# Minibinder variants against a UspA domain protein

The binder covered a surface built around the last β-strand of a UspA domain protein from Acidimicrobiaceae. This strand runs from a row of valines into an arginine-rich tail, with helices and a leucine-bearing loop alongside it. All structures and outcomes described here were computed, and none was measured.

Target sequence: MVEAGFTEHRRVVVGYDGSESGRTALQFAVDEAKRRRSTLVIVYSWTVPEFGYGPTPSAVEELEAAGRALLDDATAQVRALEPDLDLETVLEEGNPASRLIEQCETADLLVVGARGHGGFTSLLLGSVSDQLVHHAPIPVVVVRRRA

Starting minibinder, 89 residues: DLEEPEALLRRLNSALIVVDVDDEGDYEANVYEPEAIAAMRRAREAGFEPVDVEFEDEDGEPYAQLVYVNEDGERIVPKPYRFPRQRRR

This is the structural model for those sequences.
């Protein structure tokens, strides 16, 4: 019996935060999207401080502008590597893991960077990585640089 | 190993893939299938924490594998499907 409703989205999502591990993940995701002939979707989520006073409108504008600049930088990195790759950027507000999981509903692969270096620190202690592994409906790649 | 990491990824609906990339762009991959992920979840719920442990293969080359340990020194070792170093394409 052939399964009905099988869907391939041809989209690879990468979480990007401008960190060195995020850059490593971005490079891996570019190669993977190219190999899959898929769109690369670069996602960044910004959050306001959770406690105390709410943010001012100008603080929100600054956070949003910083996120936009971060995604522009990621776009430039991708274009330097693969000028013709289909590329989308997504700027969101909210919990990074939740926003990434939402993007997975229309994607085939999720790529994120690991924090830390060659000291073999716990990979799944990060709150974002842990949530992604247990809740994402598609395979999750965690990319590390080896010392 | 007979299967490339990319081919395995296309077959799986749910997996954790840990990729270690060196300075030359070559990489090693450990693929954890749903059964291993469920074991990781159970270990976390039981108070175990993940650490990377370095092992040596038959040729003496180091590789990392996740091991879950608790305060009493008990260990749970989810088994990945391991892809030895691959060249970047």

In the starting model, the binder's first strand paired with that target strand. Binder residues A15, I17, V19 and V21 formed backbone hydrogen bonds along target V140, V142, R144 and R146. Each variant was compared with the baseline, meaning the best design up to that point.

## 1. R44H

R44, in the binder's second helix, formed a salt bridge with target D130 and was replaced by histidine. The variant ranked about the same, and the starting design remained the baseline. The shorter, mostly neutral histidine only grazed D130, which suggested that this salt bridge contributed little to predicted binding.

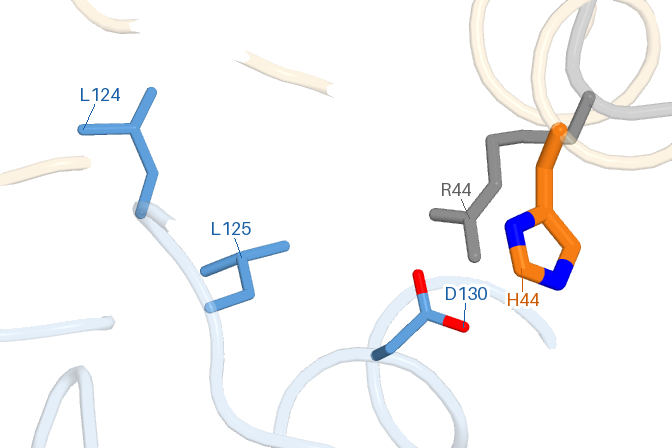
R44H near target L124, L125 and D130, with the old side chain in gray, the new one in orange and target residues in blue. In every panel, a dashed line is a polar contact in that particular model; the text counts only contacts that most of the models share.

## 2. N13G

Glycine replaced N13, a binder loop residue that lightly brushed target P137, I138 and P139. The ranking was essentially unchanged, and the mutation was not kept. G13 stayed at the fringe of the same residues, while binder E6 stopped resting against target R35. The asparagine side chain appeared to add little.

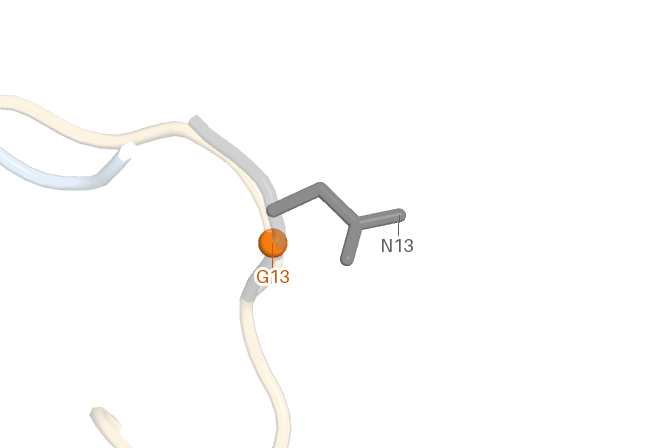
N13G, with no target residue near enough to be shown.

## 3. D20Y

D20, on the binder's first strand, lay against target R144 and R146 and formed a salt bridge with R144. With tyrosine in its place, the variant ranked better and became the baseline.

Y20 gave up the salt bridge but still packed against R144. Elsewhere, binder E54 gained a salt bridge with target R146, and binder R89 no longer sat near the like charge of target R35. An aromatic ring offers a broad surface for an arginine to lie along, which may have suited this site, although the altered charge contacts could also have helped.

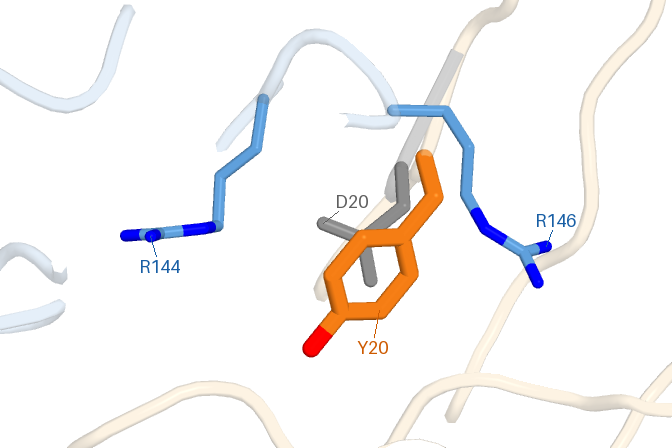
D20Y beside target R144 and R146.

## 4. L16S

L16, also on the binder's first strand, rested against target V142 in the baseline and was mutated to serine. This variant ranked far worse and was dropped.

S16 made only marginal contact with target V133 and V140, the binder shifted, and its E54 lost the salt bridge with target R146. Leucine probably filled a hydrophobic space beside the paired strands and helped hold the binder in place, which a small polar side chain could not do.

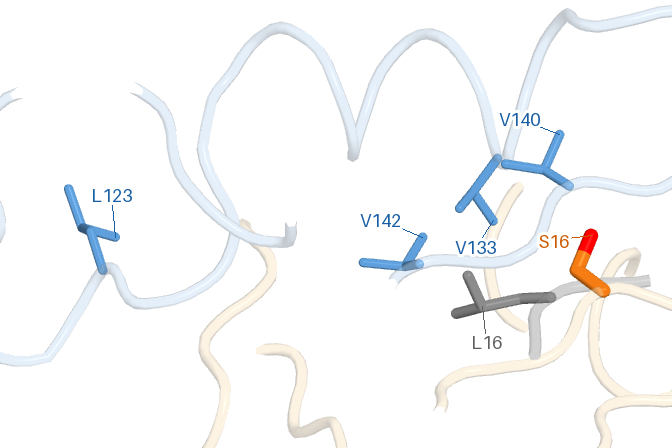
L16S among target L123, V133, V140 and V142.

## 5. L9A and I17V

Two binder side chains were shortened together. L9, in the first helix, touched target P139, while I17 packed against target V141 and made backbone hydrogen bonds with V140 and V142. The pair ranked about level with the baseline and was not carried forward.

A9 and V17 preserved those contacts, which may explain the tolerance. Binder R44 gained contact with target L125, while binder E6 and V21 lost their packing against target R35 and T24, respectively.

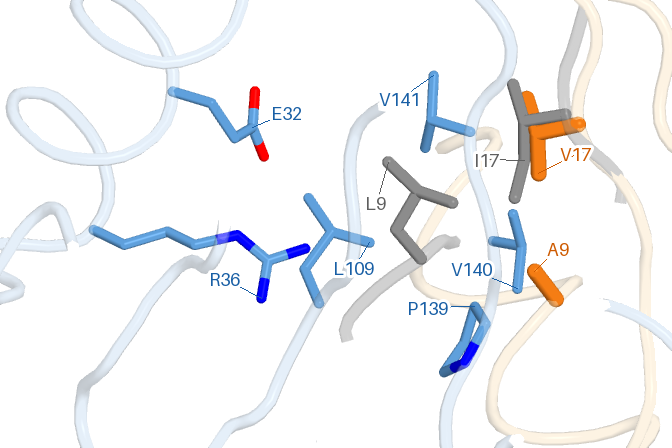
L9A and I17V with target E32, R36, L109, P139, V140 and V141.

## 6. D22G and R44P

Glycine replaced binder D22, which scarcely reached target R146, and proline replaced binder R44, which had no persistent target contact in this baseline. The combination ranked worse and was set aside.

Neither new residue added a contact, although binder R85 came to lie against target R146. The cost may have arisen within the binder, since proline disrupts helices and glycine loosens strands, but the two effects were not separated.

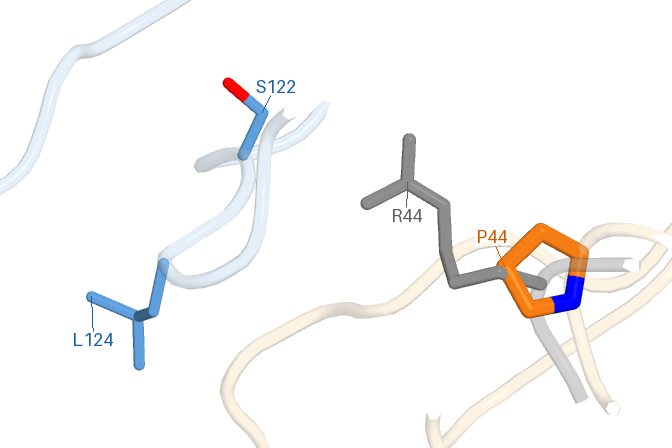
R44P near target S122 and L124.

## 7. A64L

A64, on the binder's fourth strand, made only glancing contact with target R146 and was changed to leucine. The ranking held steady, so alanine stayed. L64 packed against R146, as did binder D22, but the added contact brought no evident gain in predicted binding.

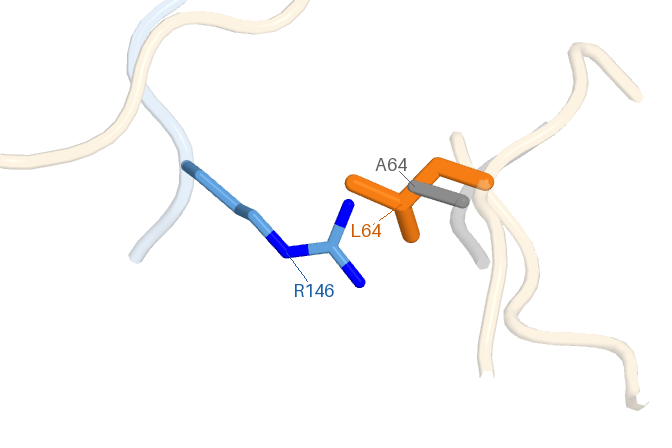
A64L beside target R146.

## 8. I17S

Serine replaced binder I17, whose side chain lay on target V141 and whose backbone paired with V140 and V142. The variant ranked about the same, and the baseline was retained.

The binder, however, adopted a different pose, in which S17 had no lasting contact with the target. The similar ranking therefore described another arrangement and was no evidence that serine could do isoleucine's job in the original one.

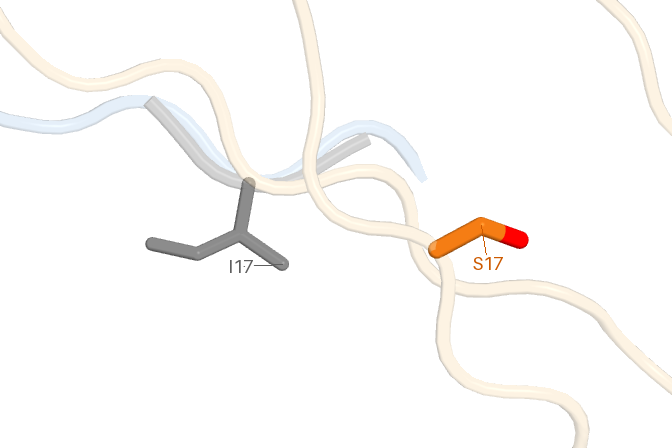
I17S, with the old binder overlaid on the new pose and no target residue close enough to be shown.

## 9. N13G

Binder N13, still at the edge of target P137, I138 and P139, was again changed to glycine, this time with Y20 present. The result was another near tie, and N13 was kept. Glycine skimmed the same target residues, supporting the view that this side chain mattered little to the interface.

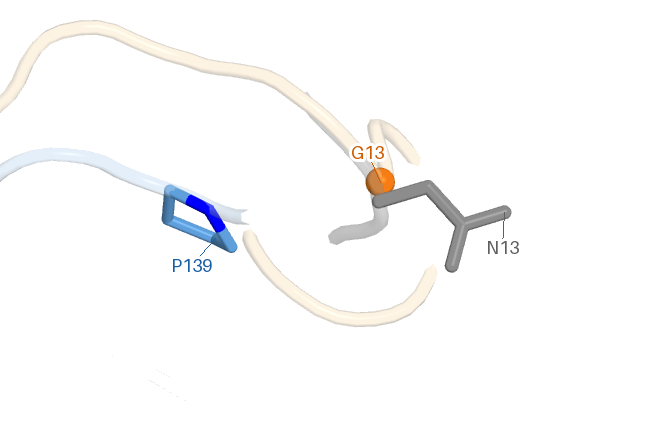
N13G near target P139.

## 10. R10Y and R88T

Binder R10, which had no consistent target partner, became tyrosine. Binder R88, which packed against target D31 and formed a salt bridge with it, became threonine. Together they left the ranking much as it was, and neither was adopted.

Y10 lay against target R36, while T88 hardly reached D31. A gain may have offset a loss, or both peripheral contacts may have been unimportant.

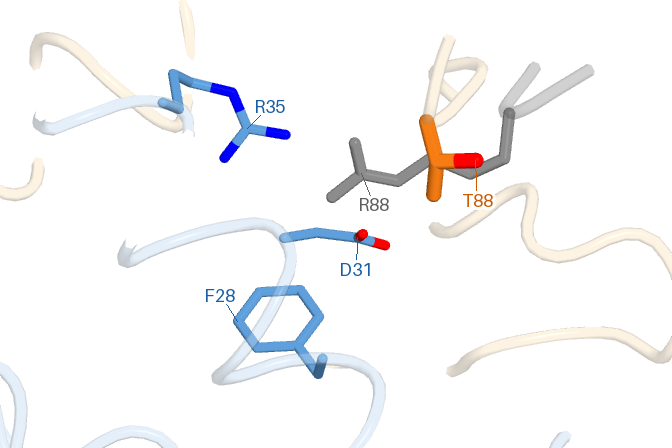
R88T with target F28, D31 and R35.

## 11. A15N and R44N

Asparagine was introduced at two binder positions. A15, just before the first strand, made a backbone hydrogen bond with target V140, and R44 had no stable contact. The variant ranked better, and both mutations entered the baseline.

N15 kept the bond to V140 and added hydrogen bonds to the backbone of target V133 and A136, while N44 found no regular partner. The binder shifted, bringing its P50 against target L124. Binder E6 traded its contacts with target R35 for a salt bridge with R36, and binder V21 left target T24.

An amide can satisfy backbone groups exposed at the end of a helix, so N15 was the likelier contributor, although this variant did not isolate it.

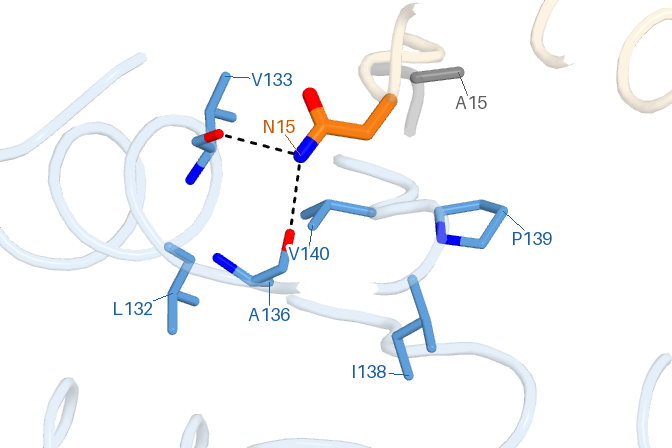
A15N among target L132, V133, A136, I138, P139 and V140.

## 12. L66V

L66, on the binder's fourth strand, packed against target L124 and was shortened to valine. The change ranked worse, so leucine was retained. V66 no longer held contact with the target, and a new hydrogen bond from binder N44 to the backbone of target L125 did not make up the difference. Leucine's extra length was probably needed to reach this hydrophobic loop.

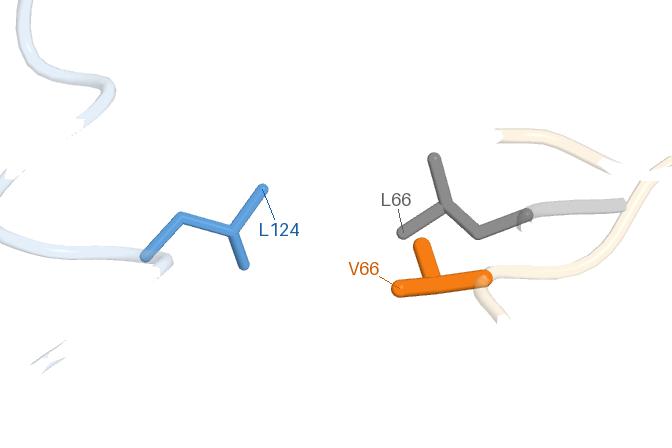
L66V beside target L124.

## 13. N15Y and P50W

Tyrosine replaced binder N15, which hydrogen-bonded to the backbone of target V133, A136 and V140. Tryptophan replaced binder P50, which sat against target L124. The double mutant ranked worse and was discarded.

Y15 kept only the backbone bond to V140, and W50 lay against target F120 instead of L124. The pose moved, and binder E6 and V19 lost contacts with target R36 and V143, respectively. Either the missing amide or the added bulk could have been responsible.

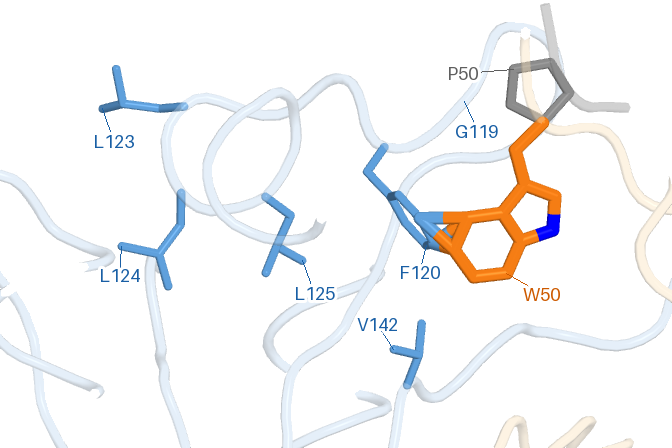
P50W with target G119, F120, L123, L124, L125 and V142.

## 14. N15I

Binder N15 alone was changed to isoleucine, replacing the amide that bonded to the backbone of target V133 and A136. The variant ranked worse than the baseline, and asparagine stayed.

I15 kept the backbone bond to target V140 and packed against P139, but could form no side-chain hydrogen bonds. Binder L16 gained contact with target V142, while binder L9 and V19 lost their packing against target P139 and V143, and binder R41 lost a salt bridge with target D130. This site appeared to favor hydrogen bonding over hydrophobic bulk.

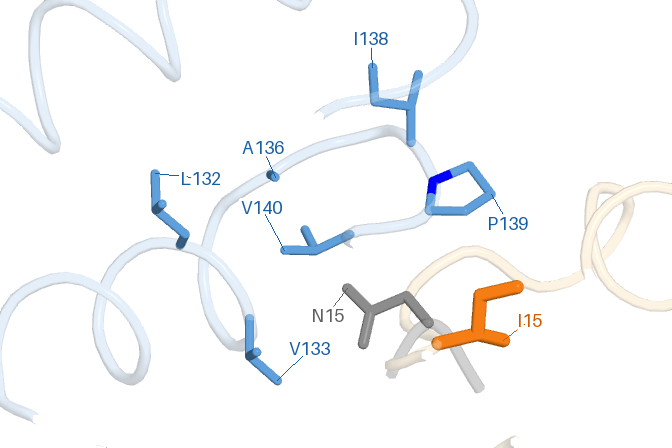
N15I among target L132, V133, A136, I138, P139 and V140.

## 15. A64Q

Binder A64, still only just within reach of target R146, was mutated to glutamine. This variant ranked better and took over as the baseline.

Q64 packed against R146, which lost its salt bridge with binder E54. At the binder's N-terminus, D1 settled against target R35, and L2 against target F28 and E32. Leucine at position 64 had also reached R146 without improving an earlier baseline, so contact alone seemed an incomplete explanation. Glutamine's polar tip may have suited the charged surroundings better, or the N-terminal contacts may have contributed.

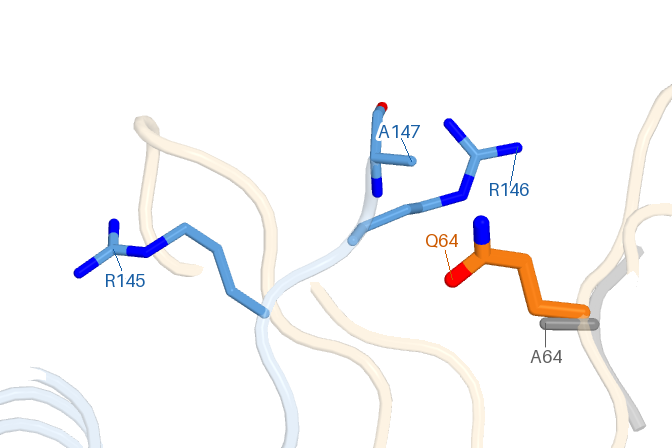
A64Q beside target R145, R146 and A147.

## 16. Y27I and Y68I

Two binder tyrosines became isoleucines: Y27, which rested on target F28, and Y68, which lightly touched target L124 and L125. The pair ranked worse, and both tyrosines were kept.

I27 still met F28, but I68 had no sustained target contact. Binder V19 lost its packing against target V143, while binder E49 gained a salt bridge with target R115. The rings may have provided better coverage of the target or supported the binder's own sheet, but neither mutation was tested alone.

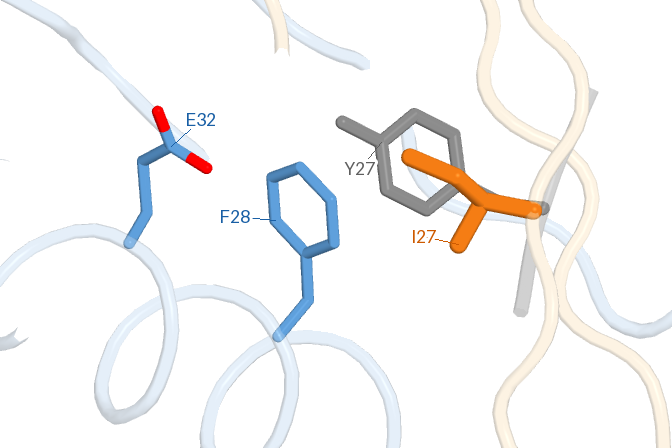
Y27I near target F28 and E32.

## 17. D22S

Serine replaced binder D22, at the margin of target R146. The ranking showed no clear change, and the baseline stood. S22 was just as peripheral, suggesting that a negative charge was unnecessary here. The decline in variant 6 was thus more plausibly a backbone effect of glycine or proline than a result of losing that charge.

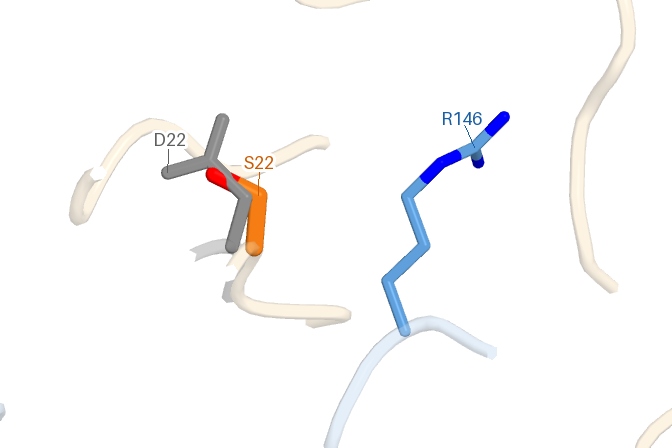
D22S beside target R146.

## The best design and what the target favored

The best design was variant 15, which carried A15N, D20Y, R44N and A64Q. It ranked far better than the start, and its interface was predicted with confidence.

Final sequence: DLEEPEALLRRLNSNLIVVYVDDEGDYEANVYEPEAIAAMRRANEAGFEPVDVEFEDEDGEPYQQLVYVNEDGERIVPKPYRFPRQRRR

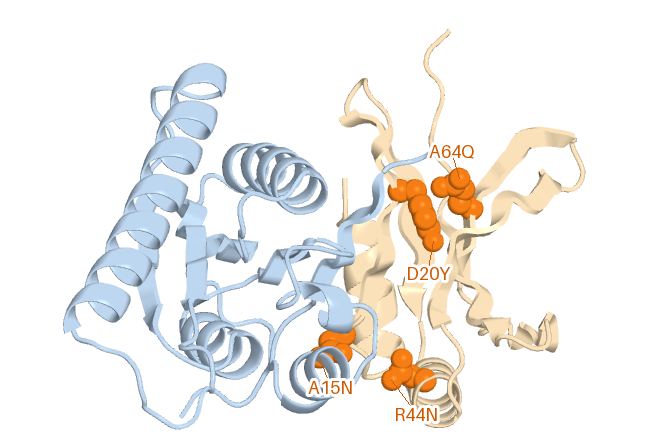
The whole final complex, with the target in pale blue, the binder in pale orange and the side chains that differ from the start as orange spheres.

The predictions favored a binder that paired with the target's last strand through the backbone of positions 15, 17, 19 and 21, with hydrophobic side chains on either side. In the final model, binder I17 and V19 covered target V141, binder L16 met target L125 and V133, and binder P50 and L66 lay against target L124. Leucine was strongly preferred to serine at 16 and plainly preferred to valine at 66, whereas valine was tolerated at 17.

Around that core, the models favored asparagine at binder position 15, where it bonded to the target backbone. Against target R144 and R146, they favored tyrosine at binder position 20 and glutamine at 64. Binder D23, E28 and D52 formed salt bridges with the same arginine-rich tail, but were never varied. Binder positions 13, 22 and 44 each accepted substitutions.

The changes to avoid, by these predictions, were a small polar residue at 16, a shorter side chain at 66 and a hydrophobic replacement for the amide at 15. Proline at 44, glycine at 22, tryptophan at 50 and loss of the tyrosines at 27 and 68 also warranted caution, although each was tested only as part of a pair.